Side-chain changes in a nanobody against a bacterial DUF1871 family protein

Target, a bacterial DUF1871 family protein: MSEHLDRAKALQKAIQKILIDEWDPIGVGDIPEAEDEYDSYVPEIYKMLISRKPKHELFEYLWWLETEHMGLTGDRQRTEIFAERLCNLAE

Starting binder, a nanobody (VHH): QLQLVESGGGLVQAGGSLRLSCTASGSVYAHGWFRQGPGKEREFVAYIIEGRGRIYYADSVKGRFTISRDNAKNTLYLQMNSLKSEDTAVYYCAARPPYSGRDHVWGKGTRVTVSS

A model of the two together, with the target as the first chain:
Amino acid sequence: MSEHLDRAKALQKAIQKILIDEWDPIGVGDIPEAEDEYDSYVPEIYKMLISRKPKHELFEYLWWLETEHMGLTGDRQRTEIFAERLCNLAE
Amino acid sequence: QLQLVESGGGLVQAGGSLRLSCTASGSVYAHGWFRQGPGKEREFVAYIIEGRGRIYYADSVKGRFTISRDNAKNTLYLQMNSLKSEDTAVYYCAARPPYSGRDHVWGKGTRVTVSS
């Protein structure tokens, strides 16, 4: 397995852990059976990070996930924190 | 404050069925059932996520238990079929507010006893 593939897998795993362990807007992160709840979001976030998209675009995606996709009311300050947290993974 | 009231527990023979209910006093996003058997720690049974409608079950109950919801009554149900003695427990309704960092809100529990 190439070194580039190993780094790609590590970044995707880091994204996954932030989503379930930290962001977790639904509050299921301590239920092992639900640990894959946010896995379908990882590919798009990964693409944004490797393309060096600005934090604002990650914010808009997370905000859309929380409000339109999940149907939650949203917490803008919290969403900004996690957009920055995710952007920092690519530094 | 959100309150949860369980009902429907009782004594049932192995192989039988029982339906638990949990009525919530307000809106919930993620809610479900946990249970605590004699001498055991509380364990996850089933959970439903609002919005996307994702449903999760503990391996020990898959195929036998079904979680469902009646939105008009703000009521969560647990249909328990093919009951076994190891299903004997106090069953708790639980809900978690959005944006984690909060503990579950718990009901007082309803006792289910499965006799041989």

The target site spans helices and two loop stretches, around D24 to A34 and G71 to D75. It combines nonpolar residues (P25, I26, V28, I31, M70, L72) with acidic ones (including D24, E33, D36 and E37), along with Y41, H69 and the basic R78. Numbering runs sequentially along each chain and follows no antibody scheme.

All structures and binding outcomes here are computed predictions, and none is measured experimentally. The starting nanobody has no reliably predicted position on the target. Each variant is made from, and compared with, the best design so far, called the working design.

Variant 1. R52S and R54Y, in the binder's CDR2 loop, rank worse. They remove two positive charges that might complement the acidic site, but neither version is placed reliably enough to confirm that.

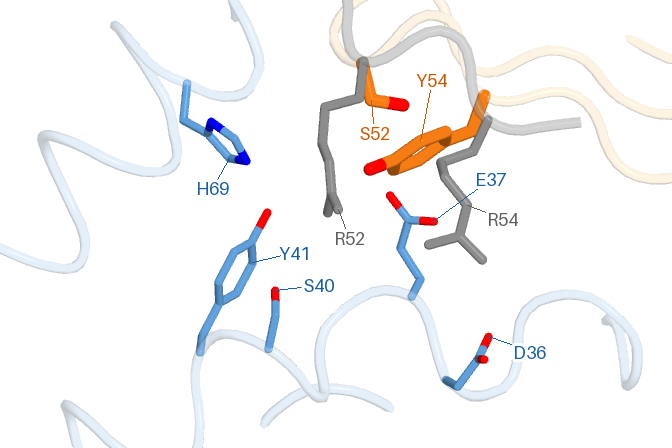
R52S and R54Y are shown with target D36, E37 and Y41, with old side chains gray, new ones orange and target residues blue, as in all close-ups. These views use one predicted model apiece and draw its polar contacts as dashes; the text goes by what most predictions agree on, which may be fewer bonds.

Variant 2. R96K and Y99M, in the CDR3 loop, leave the ranking about the same and are not kept. The variant does take a defined position, where binder K96 rests on target G27 and forms a salt bridge with D30, and binder M99 lies against target P25, E66 and L72. These plausible contacts bring no clear advantage.

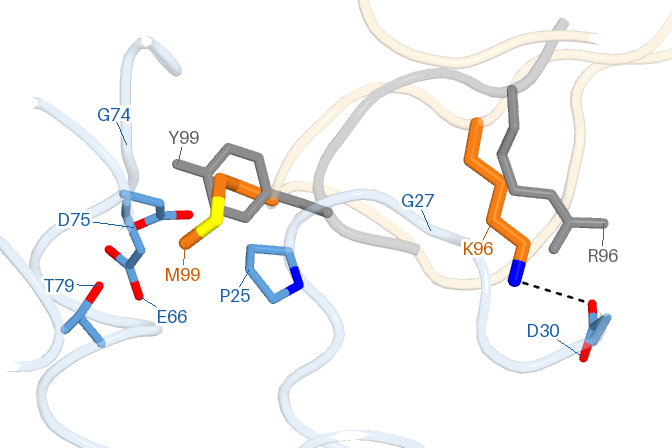
R96K and Y99M are shown with target P25, G27, D30 and E66.

Variant 3. With I49M in CDR2 and R96D in CDR3, the nanobody is predicted to bind worse. An aspartate in place of arginine could be repelled by the acidic site, though there is no dependable structure to separate this from the effect of the more flexible methionine.

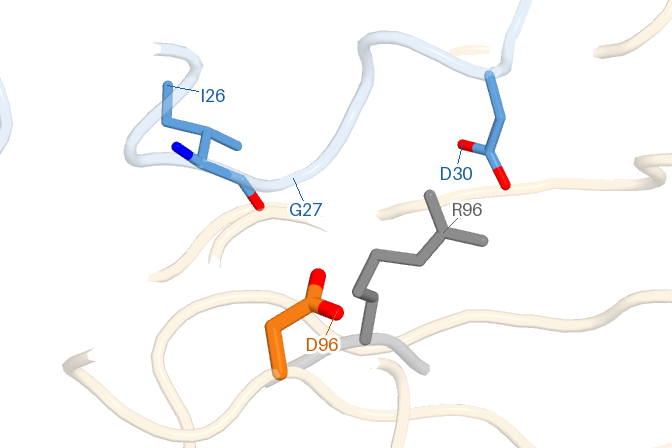
R96D is shown with target I26, G27 and D30.

Variant 4. G51W and R52L in CDR2, with Y99H in CDR3, rank worse. CDR2 gains nonpolar bulk and loses a charge, but the binder's placement is uncertain and the cause stays open.

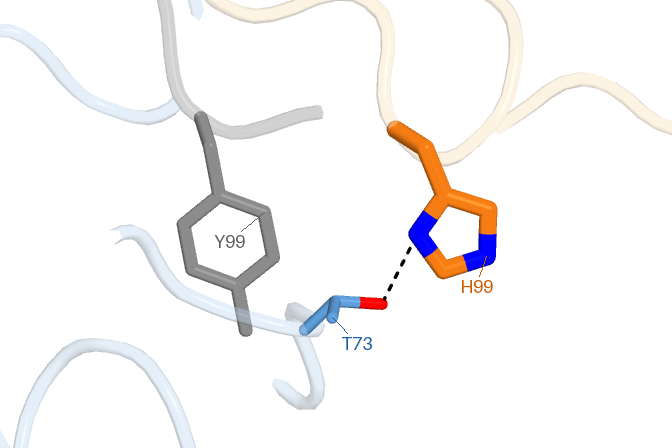
Y99H is shown with target T73, the old binder overlaid on the new pose.

Variant 5. I49F and Y99L are predicted to diminish binding. An aromatic ring enters CDR2 and another leaves CDR3, with no trustworthy contacts to explain the decline.

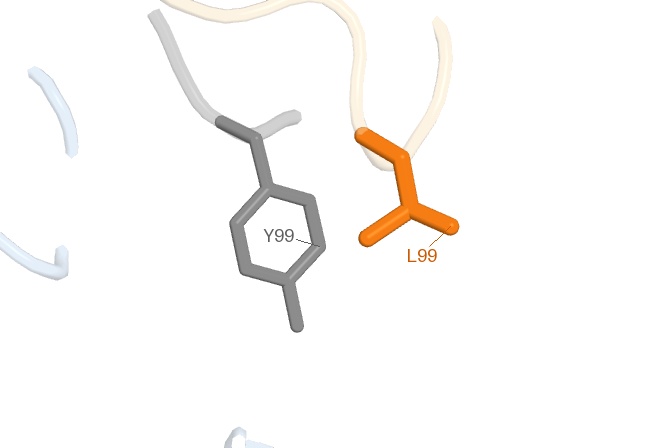
Y99L is shown with the old binder overlaid on the new pose and no target residue near enough to draw.

Variant 6. Y47E, just before CDR2, and S100L, in CDR3, rank worse. Trading a ring for a negative charge may be a poor match for a site rich in nonpolar and acidic residues, although the complex is too uncertain to show this.

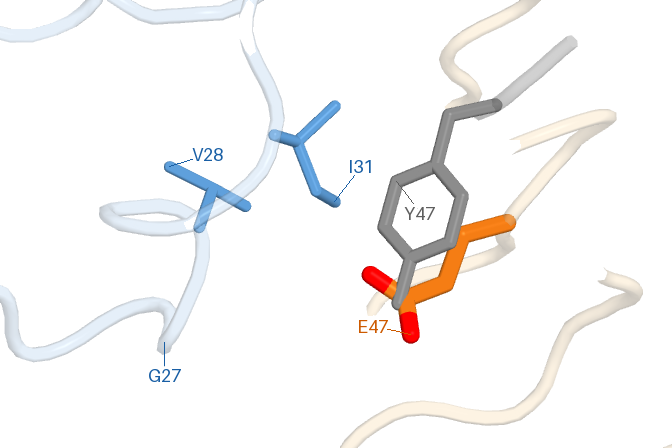
Y47E is shown with target G27, V28 and I31.

Variant 7. Y47R and Y56W, on either side of CDR2, also rank worse. One tyrosine becomes a flexible cation and the other a larger ring system. Without a settled position, neither can be singled out.

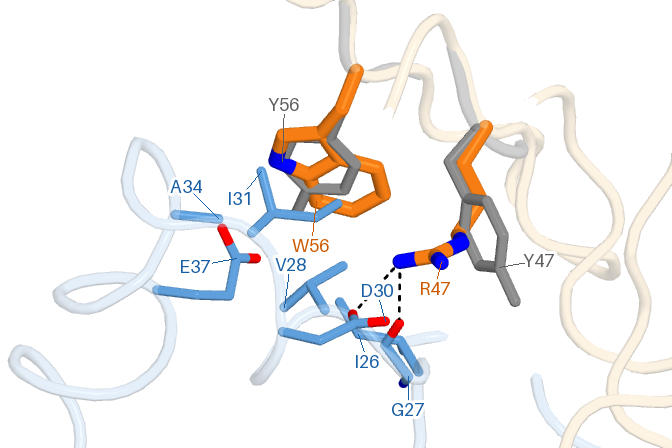
Y47R and Y56W are shown with target V28, I31, A34 and E37, the old binder overlaid on the new pose.

Variant 8. The combination of R54Y and S100K is predicted to bind worse. In effect it moves a positive charge from CDR2 to CDR3, and again no reliable interface emerges.

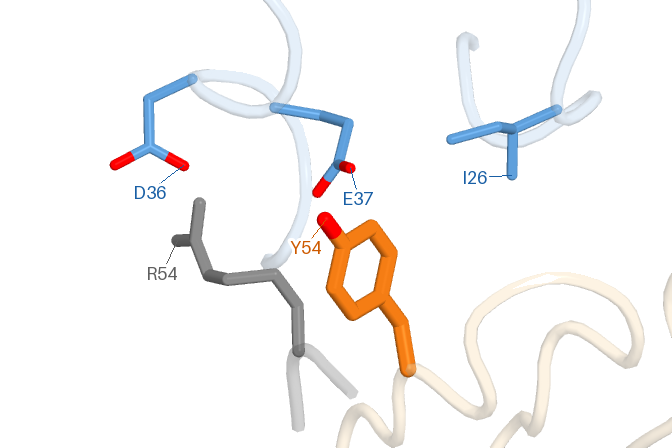
R54Y is shown with target I26, D36 and E37.

Variant 9. R52K and Y99M rank worse, so the starting sequence remains the working design. Binder position 52 keeps its charge, yet the placement is uncertain. M99, shared with variant 2, therefore does not ensure a defined position.

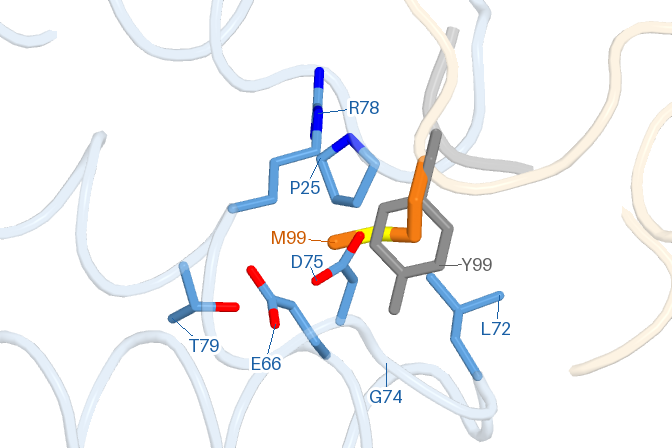
Y99M is shown with target P25, E66, L72 and R78.

Variant 10. Y29L, in the CDR1 loop, and Y99D rank about level with the working design and are dropped. Binder L29 meets target I26 and L72, a natural nonpolar match, while binder D99 only grazes target T73. As in variant 2, a defined position comes without a better rank.

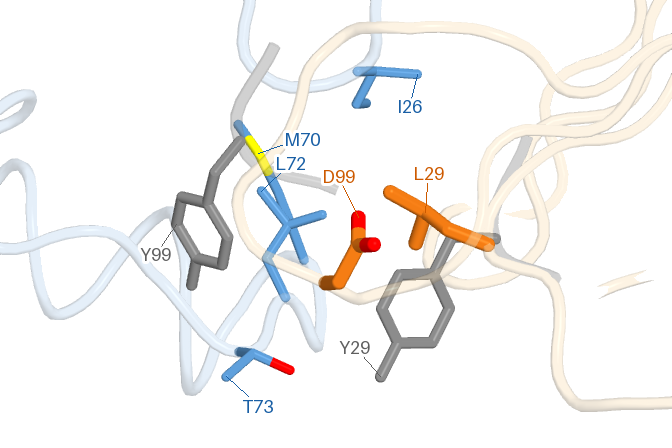
Y29L and Y99D are shown with target I26, L72 and T73, the old binder overlaid on the new pose.

Variant 11. G51Y in CDR2 and G101F in CDR3 are predicted to boost binding. Two glycines give way to aromatic rings, and the previously unplaced binder takes a defined position. Binder Y51 lies against target I26, H69 and M70 and hydrogen-bonds to E37 and Y41, while binder F101 rests on target D24 and R78. The rings probably bury surface that glycine cannot reach and may also stiffen the loops, though their separate contributions are unknown. Both changes enter the working design.

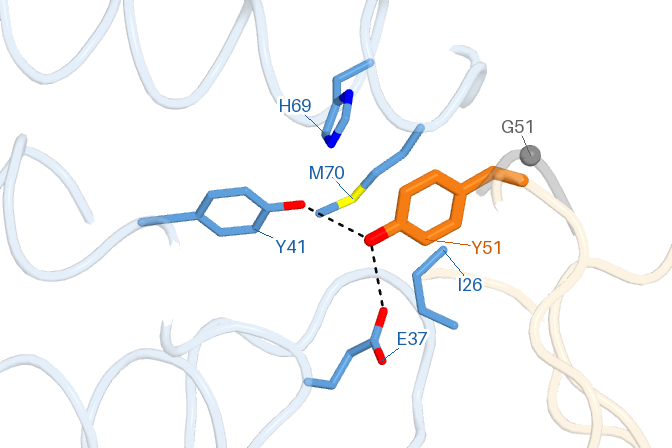
G51Y is shown with target I26, E37, Y41, H69 and M70.

Variant 12. Y29F and Y99H leave predicted binding roughly unchanged and are not adopted. Binder Y29 contacts only target L72, whereas F29 also reaches I26 and M70. Binder Y99 lies along target P25, L72, G74 and R78 and hydrogen-bonds to E66 and the P25 backbone, whereas H99 merely brushes T73. Elsewhere, binder R96 shifts its hydrogen bonding from the backbone of target G27 to that of P25 and I26. The gains and losses may cancel.

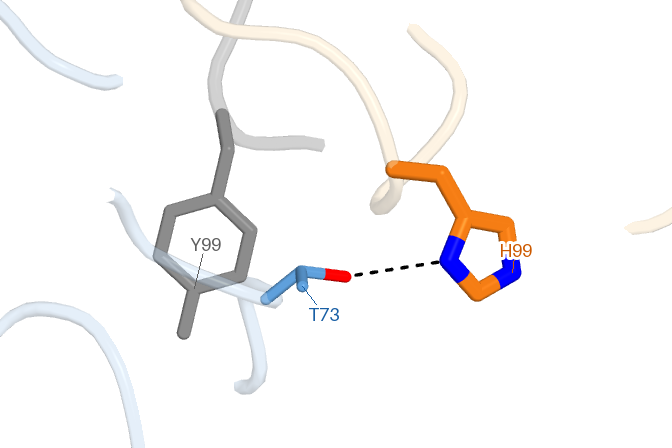
Y99H is shown with target T73, the old binder overlaid on the new pose.

Variant 13. Y29A and R52N rank far better, and both are carried forward. Binder A29 retains little of the tyrosine's contact with target L72, and binder N52 hydrogen-bonds to target E37 where arginine made a salt bridge. These local contacts hardly explain so large a gain, but the interface also shifts. Binder F34 now meets target I31, binder R96 meets target I26, and binder P98 forms a backbone-to-backbone hydrogen bond with target T73, while binder Y99 gives up its packing against target P25 and its bond to E66. One or both of the smaller side chains may let the nanobody seat more favorably.

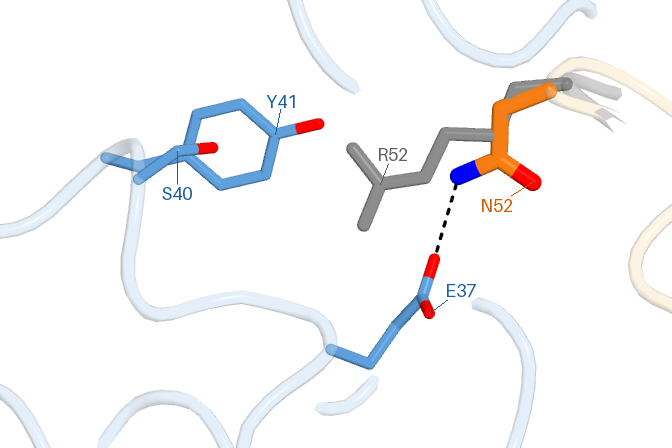
R52N is shown with target E37, S40 and Y41.

Variant 14. Y51F, with S100N and H104W in CDR3, is predicted to bind worse and is not kept. Binder F51 preserves the ring contacts with target I26, H69 and M70 but lacks the hydroxyl that bonds to Y41. Binder position 100 has no consistent contact in either form, and W104 covers target G27 more than histidine does. The lost hydrogen bond is a plausible cause, although three changes arrive together and binder F34 also leaves target I31.

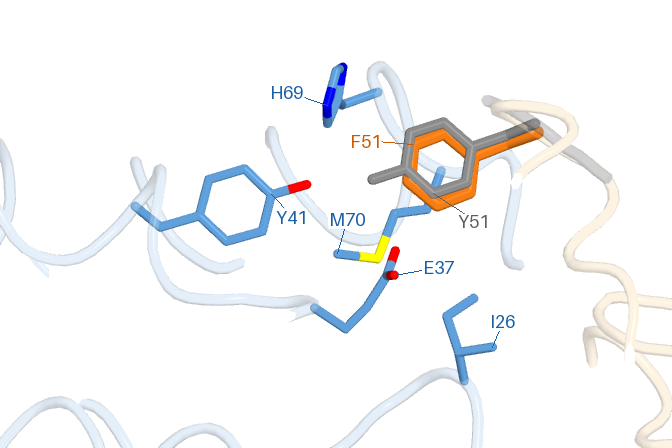
Y51F is shown with target I26, Y41, H69 and M70.

Variant 15. R54S, P98R and Y99S rank better and join the working design. Binder S54 hydrogen-bonds to target E37, replacing arginine's salt bridges with D36 and E37. Binder R98 keeps the backbone pairing with target T73 and adds hydrogen bonds to T73 and the G71 backbone. Unlike proline, arginine has a backbone NH to donate, which may suit this target loop. Binder position 99 only skims T73 before and after. The gain comes even though binder F101 loses target P25, R78 and F82, and binder R102 approaches the like-charged target R78. No single change can be credited.

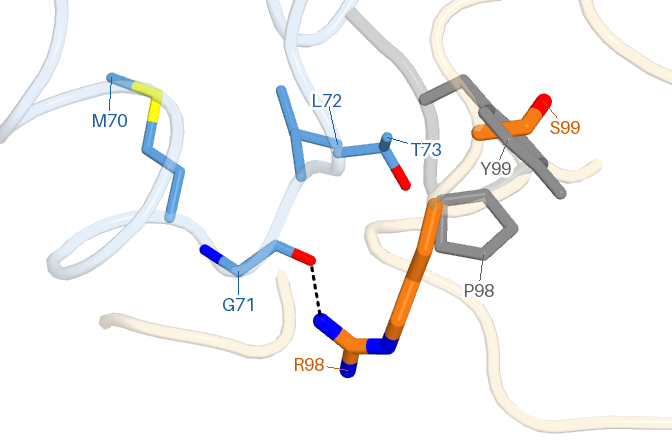
P98R and Y99S are shown with target M70, G71, L72 and T73.

Variant 16. R96K and H104W are predicted to diminish binding sharply, and the working design stands. Binder R96 hydrogen-bonds to the target P25 backbone and lies against I26 and L72, while K96 keeps only I26. Binder W104 has less contact with target G27 than H104 does, and binder R98 loses one bond to target T73. Arginine's flat guanidinium group probably fits this arrangement better than lysine's amine. That inference depends on context, since R96K is part of the neutral variant 2 and H104W is also part of the worse-ranked variant 14.

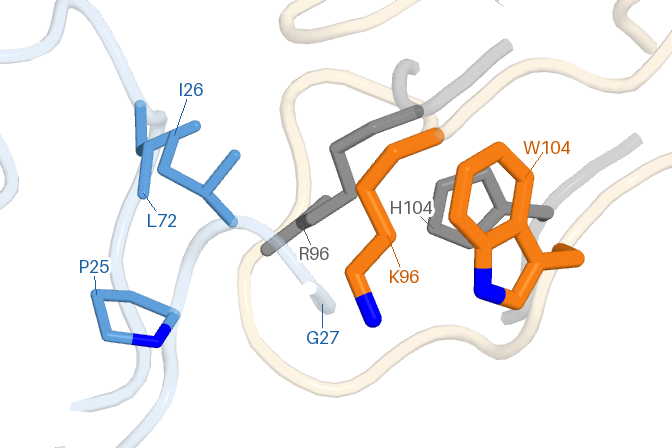
R96K and H104W are shown with target P25, I26, G27 and L72.

Variant 17. Y51R and Y56L rank far worse and are discarded. Binder R51 still lies on target H69 and M70, but bonds to the E68 backbone instead of Y41. Binder Y56 covers target E33, A34 and E37 and hydrogen-bonds to E37, whereas L56 reaches only A34. Binder S54 loses its bond to E37 too. The pairing of ring and hydroxyl seems to matter at one or both positions.

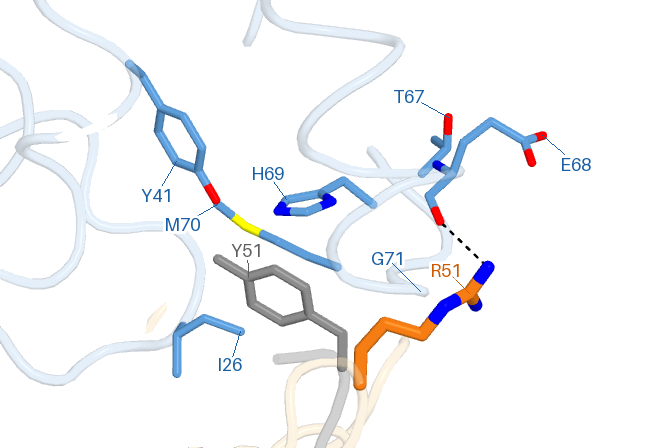
Y51R is shown with target Y41, E68, H69 and M70.

The best design overall is variant 15, which carries Y29A, G51Y, R52N, R54S, P98R, Y99S and G101F. It ranks far better than the start, and its interface is predicted with confidence.

Final sequence: QLQLVESGGGLVQAGGSLRLSCTASGSVAAHGWFRQGPGKEREFVAYIIEYNGSIYYADSVKGRFTISRDNAKNTLYLQMNSLKSEDTAVYYCAARPRSSFRDHVWGKGTRVTVSS

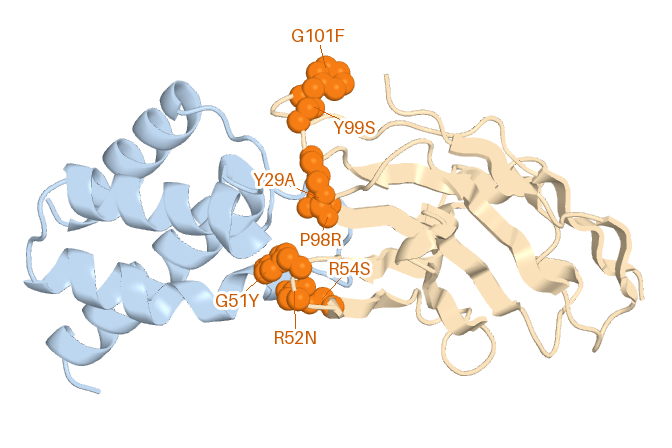
The whole final complex is shown with the target pale blue, the binder pale orange and side chains that differ from the start as orange spheres.

Against this target, the predictions favor tyrosines that both pack and hydrogen-bond: binder Y51 at target Y41, H69 and M70, and binder Y56 at target E33, A34 and E37. Small polar residues at binder positions 52 and 54 can engage target E37 without salt bridges. Aromatic and nonpolar binder residues F34, F44, Y47 and I49 cover the target patch of I26, V28 and I31.

In CDR3, the predictions favor arginines that bond to the target's backbone: binder R96 to P25, R98 to G71 and T73, and R102 to W23 and D24. Small residues suffice at binder positions 29 and 99, and F101 has no steady contact in the final complex despite arriving in an improved variant. Because every variant combines changes, the cautions are tentative. The predictions weigh against replacing binder Y51 or Y56, putting a charge at position 47, swapping I49 for methionine or phenylalanine, shortening R96 in the final interface or reversing its charge, and placing tryptophan at position 104.